Substitutions in a nanobody directed at a bacterial glyoxalase-family protein

A threonine on one of the target's helices stood out in the binding site, because the starting nanobody met it with both an aromatic ring and a backbone hydrogen bond. The target was a glyoxalase/bleomycin resistance protein/dioxygenase from Gammaproteobacteria, and the binder was a 115-residue nanobody (VHH). All structures and binding outcomes described here came from computational prediction, and none was measured.

Target sequence: MPAKGIHHIGLTVNNWAVSAPFYKTLAAALGASPFIENEGAPHRRENGNVIIFAGPDFMFSVWEAFEENKSNQFKDYNVGLHHFAFNAVSREAVNELYEQMKAIGAEIVDAPQEYDYVPGYYAVFFRDPDGLRIEYAYVPG

Starting nanobody: QVQLQESGGGLVQAGGSLRLSCAVSGITSSLFVTYWYRQAPGKQRELVAIINGVDFAIYADSAKGRFTISRDNTKNTVYLQMDNLKPEDTAVYYCNAFYLLKDYWGQGTQVTVSS

This is the structural model for those sequences.
Amino acid sequence: MPAKGIHHIGLTVNNWAVSAPFYKTLAAALGASPFIENEGAPHRRENGNVIIFAGPDFMFSVWEAFEENKSNQFKDYNVGLHHFAFNAVSREAVNELYEQMKAIGAEIVDAPQEYDYVPGYYAVFFRDPDGLRIEYAYVPG
Amino acid sequence: QVQLQESGGGLVQAGGSLRLSCAVSGITSSLFVTYWYRQAPGKQRELVAIINGVDFAIYADSAKGRFTISRDNTKNTVYLQMDNLKPEDTAVYYCNAFYLLKDYWGQGTQVTVSS
Repeated sequence: MPAKGIHHIGLTVNNWAVSAPFYKTLAAALGASPFIENEGAPHRRENGNVIIFAGPDFMFSVWEAFEENKSNQFKDYNVGLHHFAFNAVSREAVNELYEQMKAIGAEIVDAPQEYDYVPGYYAVFFRDPDGLRIEYAYVPG
Repeated sequence: QVQLQESGGGLVQAGGSLRLSCAVSGITSSLFVTYWYRQAPGKQRELVAIINGVDFAIYADSAKGRFTISRDNTKNTVYLQMDNLKPEDTAVYYCNAFYLLKDYWGQGTQVTVSS
């Protein structure tokens, strides 16, 4: 049986006061909601904040970095995560997310545009507060 | 200005039902997250339910099976249907919306369940 897709991604973030509202805004635009539970995170630290976002058919989570690890920084093309993408239901959803990211001052890497990967591939690229590259892509079915 | 207005609270006998409403104005997008919280006298505020702009709902354990959160996107109004009410459900119920980095709160509506 093939995989159904990626179930979730967990991210570690530096500045909780900045990153938590950013990811709550992103999650709302994607149709996901935060949990207010401590349970369900077998790796949860006593001293760290975590939000788990759940949508109808996907999840992602953000975890506050340990204080001793906060000197680490994202940098493009370091070994590790290059970027990740969420599936958009429409071109209009991509455009709406772009407007919300601009409204909150997020760094826009590429404004919404078509890409030549397949006909009609339409995406926006932006960064989280730590510089992580995120994509929101509509792929016609 | 974003404003939230709760309504529908009141006095009800145990086993009865109430429907709370939260009218949201000042947000032109349907893509915001709405929470119902409650706070009994002398207790901390606790989550009851969450609904997002695509009608995905999450419930606290105390609400599961008895409460239903729903949303009317044409009116930007969120509802909390409360069935089989118990005296321990007595509290002020608050709606909260999160949109573009910010939380917005209503003034609350009192629910009192008599035994």

Residues were numbered sequentially along each chain, without an antibody numbering scheme. The nanobody's CDR3 loop lay against helical target residues, including that threonine, T25. CDR2 met the target's loops and a short stretch of strand, and CDR1 touched both helices and a loop. Each mutant was built from and compared with the best design so far, called the reference, which was initially the starting nanobody. Substitutions always refer to the binder.

Mutant 1 carried S29R and Y35F in CDR1 and Y99N in CDR3. Binder S29 had hydrogen-bonded to target E96, Y35 had rested on target P34, and Y99 had grazed target Q100. Predicted affinity fell sharply, and no reliable binding mode emerged. Arginine can pair with glutamate in principle, but it may have been too long for a spot that suited serine. The lost tyrosine hydroxyl at position 35 could also have contributed.

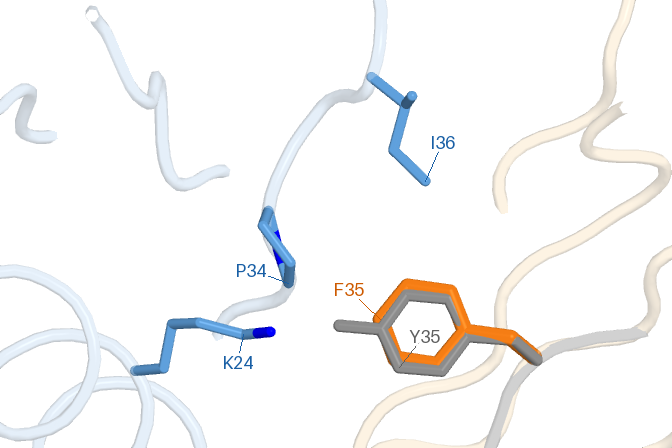
Y35F overlaid near target K24, P34 and I36, with the old side chain in gray, the new one in orange and target residues in blue. Each close-up shows one of several predicted models, with close polar atoms joined by dashes; only those that persist from model to model count as bonds in the text.

Mutant 2 combined S29K with F98L and L101W in CDR3. Besides the bond from S29 to target E96, this involved binder F98, which had lain across target P21, K24 and T25, and binder L101, which had touched target P21 and I104 while its backbone bonded to T25. The combination was predicted to be very harmful. The complex could not be modelled with confidence, possibly because leucine covered less of the helix than phenylalanine while tryptophan crowded the neighboring space.

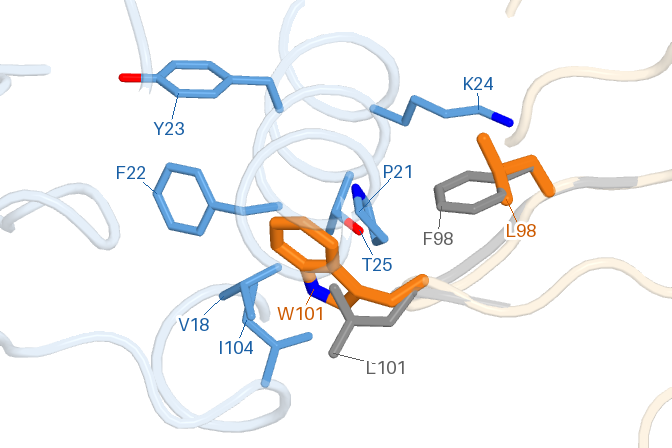
L101W and F98L overlaid near target P21, K24, T25 and I104.

Mutant 3 paired F98L with N52H, V54D and F56H in CDR2. Binder N52 had hydrogen-bonded to target S33 and the backbone of G31, V54 had touched target G31, F56 had covered target A54, G55 and P56, and F98 had lain on the helix. The mutant was expected to be a much weaker binder, and its placement was uncertain. Histidine may have failed to reproduce either the asparagine's bonding geometry or the phenylalanine's nonpolar face.

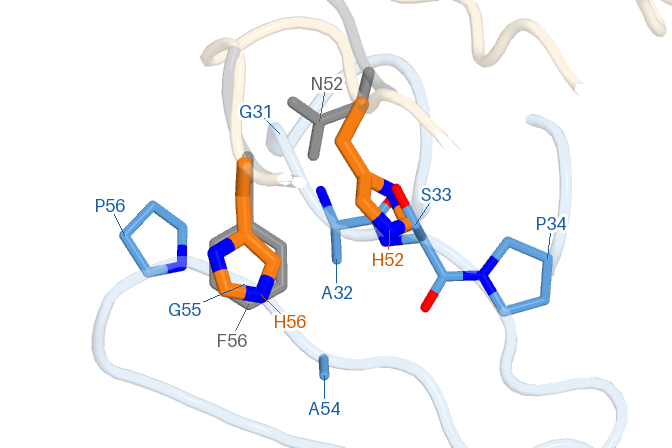
N52H and F56H overlaid near target G31, S33, A54, G55 and P56.

Mutant 4 introduced Y35V, Y99Q, L100Y and L101H. Binder Y35 had contacted target P34, Y99 had brushed target Q100, and the two leucines had flanked target I104, with L100 also reaching Q100 and L101 reaching P21. A large drop in predicted affinity followed. There was no dependable complex to inspect, but the rigid, more polar rings may have fitted poorly where the leucines had been, and valine offered the proline less surface.

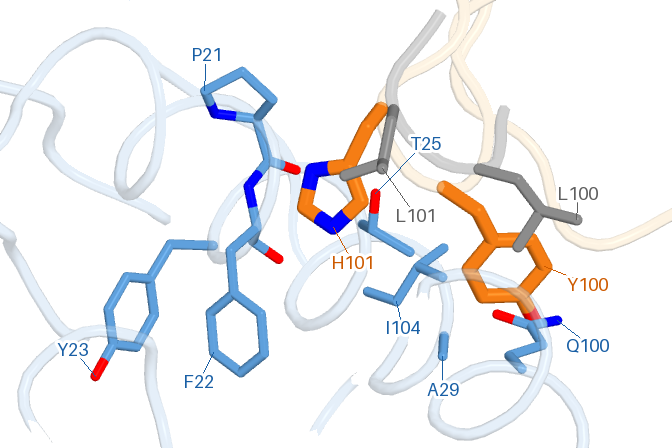
L101H and L100Y overlaid near target P21, T25, Q100 and I104.

Mutant 5 carried S30K, L31S and L101N. Binder S30 had made no persistent contact, L31 had leaned on target A29 and E96, and L101 had sat by target P21, T25 and I104. Predicted affinity rose, and mutant 5 became the reference with all three substitutions. Binder K30 stayed clear of the target, while S31 hydrogen-bonded to target Q100. N101 kept the leucine's contacts and added a hydrogen bond to target T25. Asparagine is close to leucine in size, so it probably filled the same space while offering a partner to the threonine hydroxyl, although its share of the gain was not isolated.

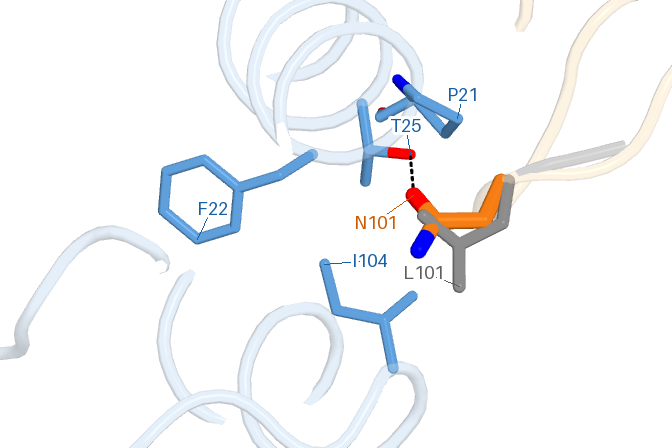
L101N beside target P21, F22, T25 and I104.

Mutant 6 combined S29V, F98D and D103Q. Binder S29 had bonded to target E96, F98 had covered target P21, K24 and T25, and D103 in CDR3 had only skimmed K24. These changes were predicted to be strongly harmful. The nanobody adopted a different pose in which none of the new residues held a lasting contact. Valine lacks a hydrogen-bonding side chain and aspartate lacks a broad nonpolar face, so both attachments to the helices were probably undone.

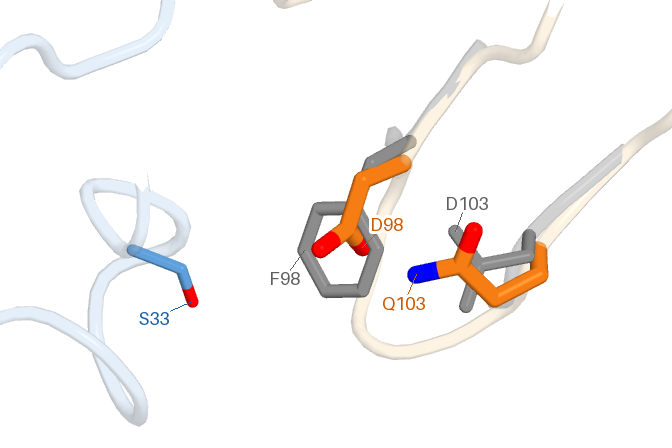
F98D and D103Q near target S33, with the two binders superposed.

Mutant 7 carried the reversion S31L together with I58Y and N101A. Binder S31 had bonded to target Q100, I58 in CDR2 had touched target S33 and F35, and N101 had engaged target P21, T25 and I104. The mutant was expected to be a weaker binder. Binder L31 touched target E96 without bonding to Q100, and Y58 contacted only target F35. A101 retained P21 and the backbone bond to T25, but lost I104 and the side-chain bond. The decline supported a role for the polar contacts at binder positions 31 and 101, though reduced packing could also explain it.

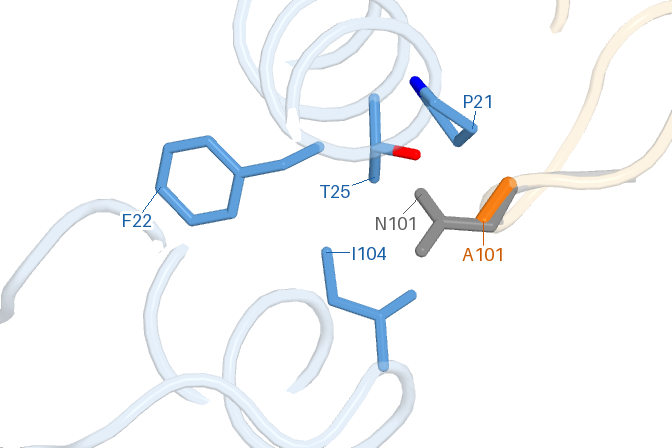
N101A beside target P21, F22, T25 and I104.

Mutant 8 introduced Y35K, V54L and F98D, replacing binder residues that had rested on target P34, on G31, and on P21, K24 and T25, respectively. Predicted affinity fell steeply. The pose shifted, leaving binder L54 against target H7, D57 and F58, while K35 merely brushed target S33 and D98 target G31. Exchanging two aromatic rings for charged groups likely removed the packing that had oriented the nanobody.

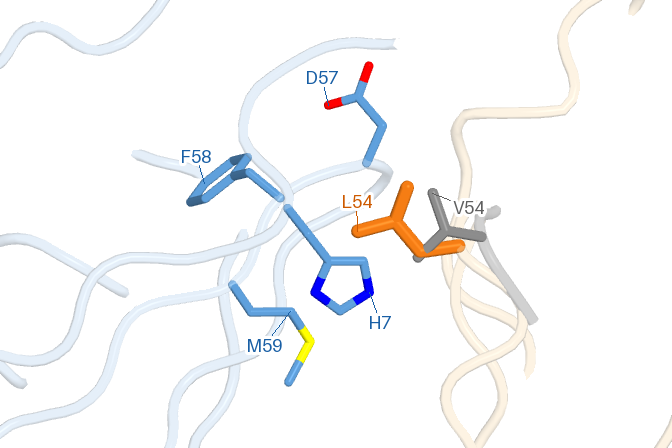
V54L near target H7, D57, F58 and M59, with the two binders superposed.

Mutant 9 carried S31N, F56W, L100F and N101D. Binder S31 and N101 had bonded to target Q100 and T25, F56 had covered target A54 to P56, and L100 had nestled against target Q100, A103 and I104. The set was predicted to be very harmful and yielded no trustworthy arrangement. The larger side chains may have overfilled their sites, and aspartate would have brought a charge next to nonpolar target P21 and I104.

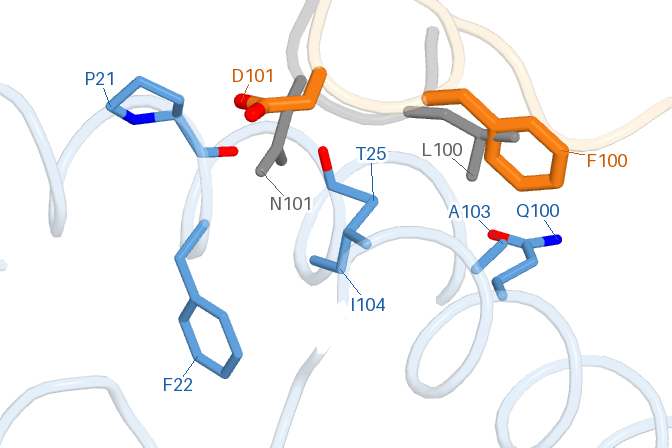
N101D and L100F beside target P21, T25, Q100, A103 and I104.

Mutant 10 combined V54T, F56Y and L100H. Binder V54 had touched target G31, F56 the target segment from A54 to P56, and L100 target Q100, A103 and I104. The expected result was a far weaker binder, whose position could not be established. Each substitution added polarity at a packing contact, and burying polar groups without partners may have been costly.

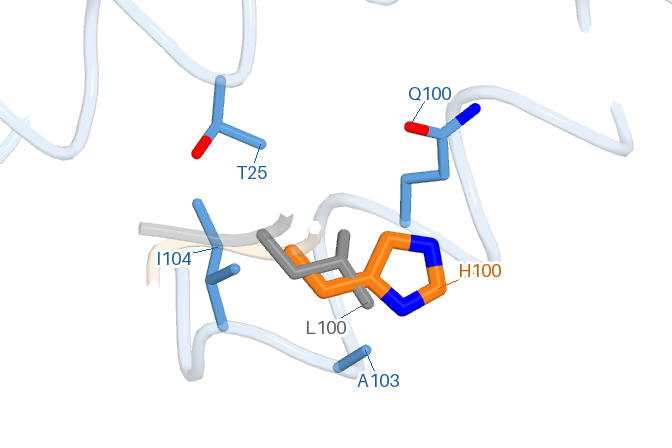
L100H beside target T25, Q100, A103 and I104.

Mutant 11 introduced S31T, I50T, N101D and D103G. Binder S31 had bonded to target Q100 and N101 to target T25, whereas I50 in CDR2 had lightly touched target S33 and P34, and D103 target K24. Predicted affinity dropped by a wide margin, yet most contacts survived. Binder T31 kept the bond to Q100 and added target A29, T50 remained peripheral, and G103 lost touch with K24. D101 kept its packing and backbone bond but lost the side-chain bond to T25. An unpaired charge there was a plausible cause, although the contacts did not fully explain so large a loss.

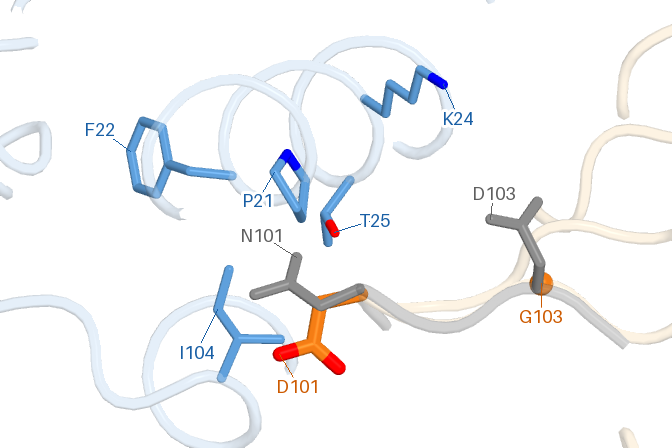
N101D and D103G beside target P21, K24, T25 and I104.

Mutant 12 carried S31K, Y35F, I50F and L100A. Binder S31 had bonded to target Q100, Y35 and, faintly, I50 had met target P34, and L100 had lain against target Q100, A103 and I104. Together the substitutions were predicted to be severely harmful. No convincing complex formed, perhaps because alanine left a gap at the helix while lysine and the new ring at position 50 demanded extra room.

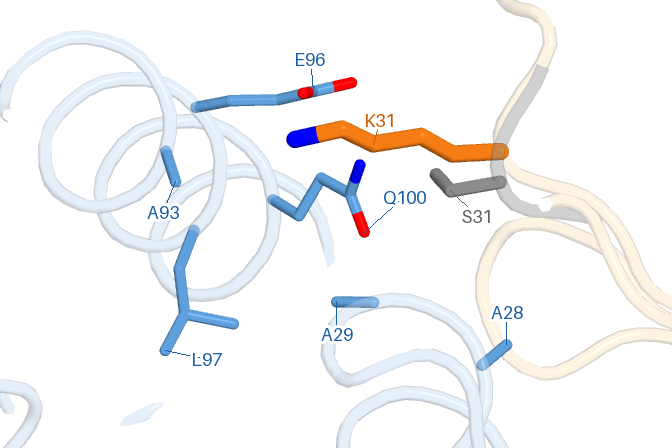
S31K overlaid near target A28, A29, E96 and Q100.

Mutant 13 altered CDR2 with V54N, A57P and I58S. Binder V54 had touched target G31, A57 had made no regular contact, and I58 had rested on target S33 and F35. The changes were predicted to be helpful, and all three passed into the new reference. Binder N54 stayed on G31 and P57 remained out of contact, while S58 touched target I36 and hydrogen-bonded to its backbone. Binder V33, L47 and I50 gained packing against target S33, I36 and P34, respectively, although binder F56 lost target A54. The smaller serine may have let the nanobody settle closer to this target loop, with proline possibly stiffening CDR2.

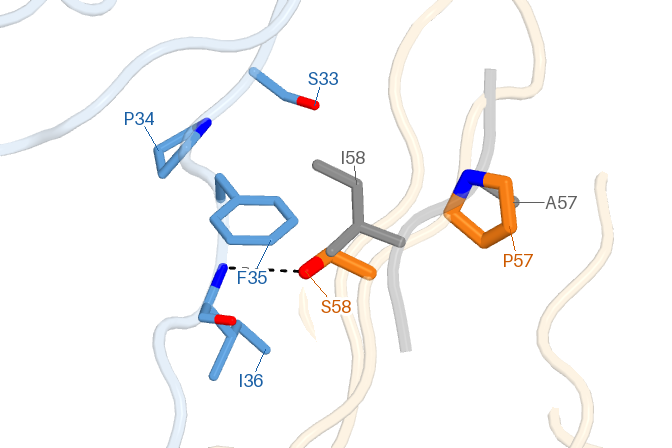
I58S and A57P near target S33, P34, F35 and I36.

Mutant 14 combined F32Y, T34N, N54R and Y99F. Of the replaced binder residues, only N54 had held a steady contact, with target G31. This mutant was expected to be a stronger binder and became the reference, carrying all four substitutions. Binder R54 lay along target G31 and P56 and formed a salt bridge with target D57. Binder Y32 and N34 stayed off the target, F99 grazed target Q100, F56 regained target A54, and S58 added target F35. Arginine's long stem and positive tip suited a nonpolar patch ending in an aspartate, making it the likeliest contributor, though it was not tested alone.

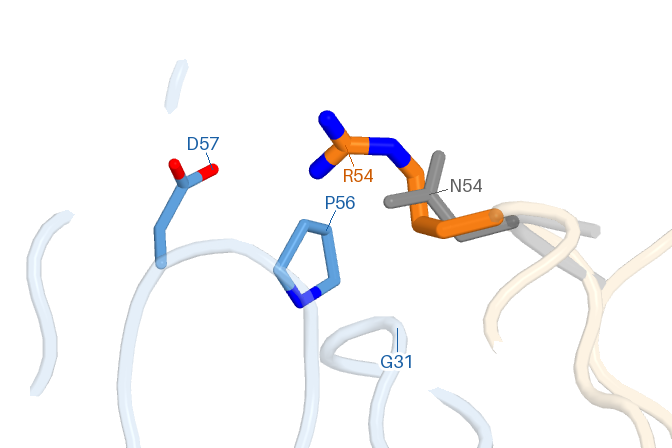
N54R beside target G31, P56 and D57.

Mutant 15 carried S29H, Y35E and F98V. Binder S29 had bonded to target E96, Y35 had rested on target P34, and F98 had spanned target P21, K24 and T25. Predicted affinity fell greatly, and the binding mode was unresolved. Neither glutamate nor valine offers the flat surface of an aromatic ring, which probably weakened both packing sites.

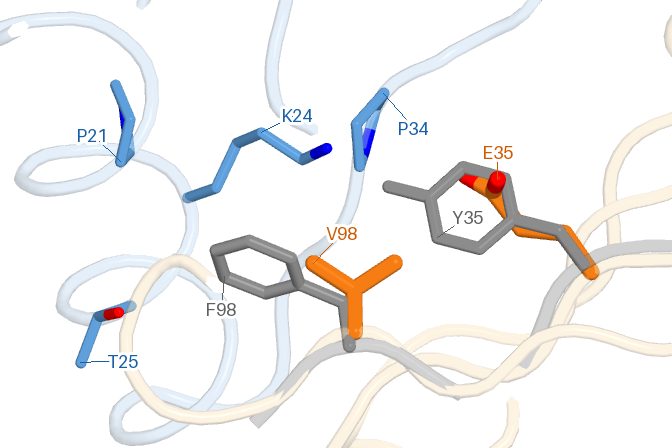
F98V and Y35E overlaid near target P21, K24, T25 and P34.

Mutant 16 replaced three phenylalanines through F56I, F98H and F99L. Binder F56 had covered target A54 to P56, F98 had lain on target P21, K24 and T25, and F99 had just reached target Q100. A much weaker binder was predicted, with no well-defined placement. Isoleucine is nonpolar and histidine aromatic, so the result suggested that one of these properties alone was insufficient in at least one site.

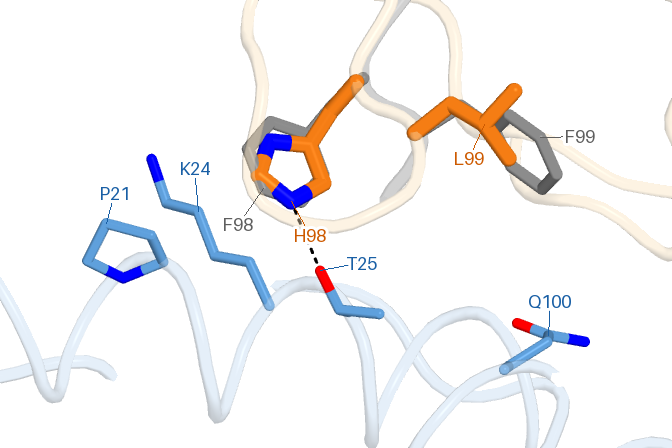
F98H and F99L beside target P21, K24, T25 and Q100.

Mutant 17 introduced Y35N, I50P, F98Y and F99T. Binder Y35 and I50 had shared target P34, with I50 also touching I36, while F98 had covered the helix around target T25 and F99 had brushed target Q100. The combination was predicted to be highly harmful and gave no credible complex. Asparagine and proline likely stripped packing from P34, and proline may have distorted the binder's backbone, so the added hydroxyl at position 98 could not be judged separately.

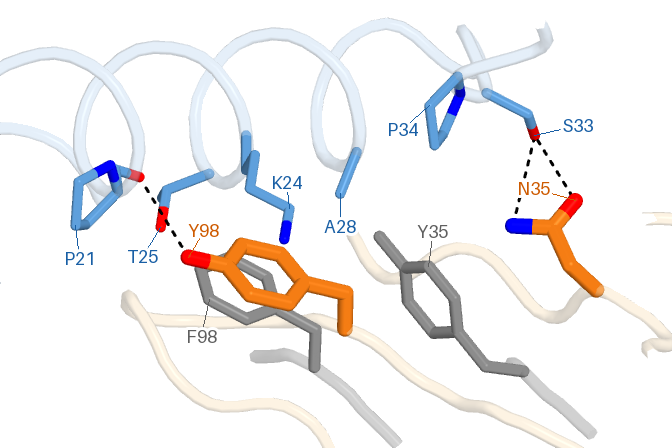
F98Y and Y35N beside target P21, K24, T25, S33 and P34.

The best design overall was mutant 14, with a confidently modelled interface and a predicted affinity far above that of the starting nanobody. It differed from the start by S30K, L31S, F32Y, T34N, V54R, A57P, I58S, Y99F and L101N. In its model, binder framework residues D61 and K64 also hydrogen-bonded to the target's E39 backbone and N38, respectively, while the bond from binder S31 to target Q100 was no longer among the main contacts.

Final nanobody: QVQLQESGGGLVQAGGSLRLSCAVSGITSKSYVNYWYRQAPGKQRELVAIINGRDFPSYADSAKGRFTISRDNTKNTVYLQMDNLKPEDTAVYYCNAFFLNKDYWGQGTQVTVSS

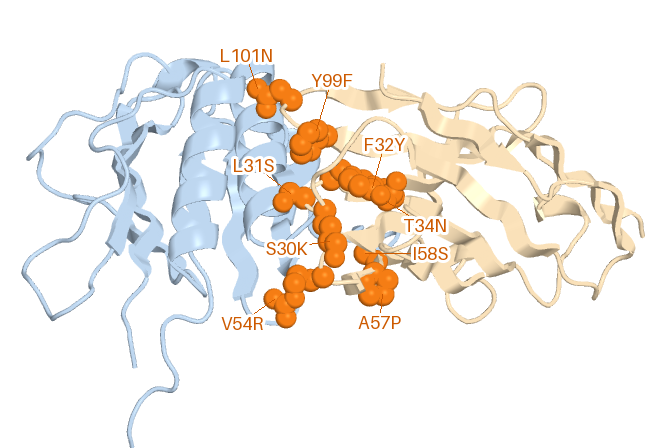
The whole final complex, with the target in pale blue, the binder in pale orange and side chains that differ from the start as orange spheres.

For this target, the predictions favored a binder with aromatic rings on three patches: F98 on target P21, K24 and T25, Y35 on target P34, and F56 on target A54 to P56. Aliphatic side chains completed the packing, with binder L100 on target Q100 and I104, I50 on target P34 and I36, and V33 on target A28 and S33. Small, neutral hydrogen-bonding residues were favored at binder S29 for target E96, N52 for target G31 and S33, S58 for the backbone of target I36, and N101 for target T25, along with an arginine at position 54 long enough to reach target D57. The predictions argued against replacing the three rings or L100, even with similar residues, against bulk at position 29, and against a negative charge or a large ring at position 101. Because every mutant carried several substitutions, these preferences were inferred from combinations and were not established for any single residue.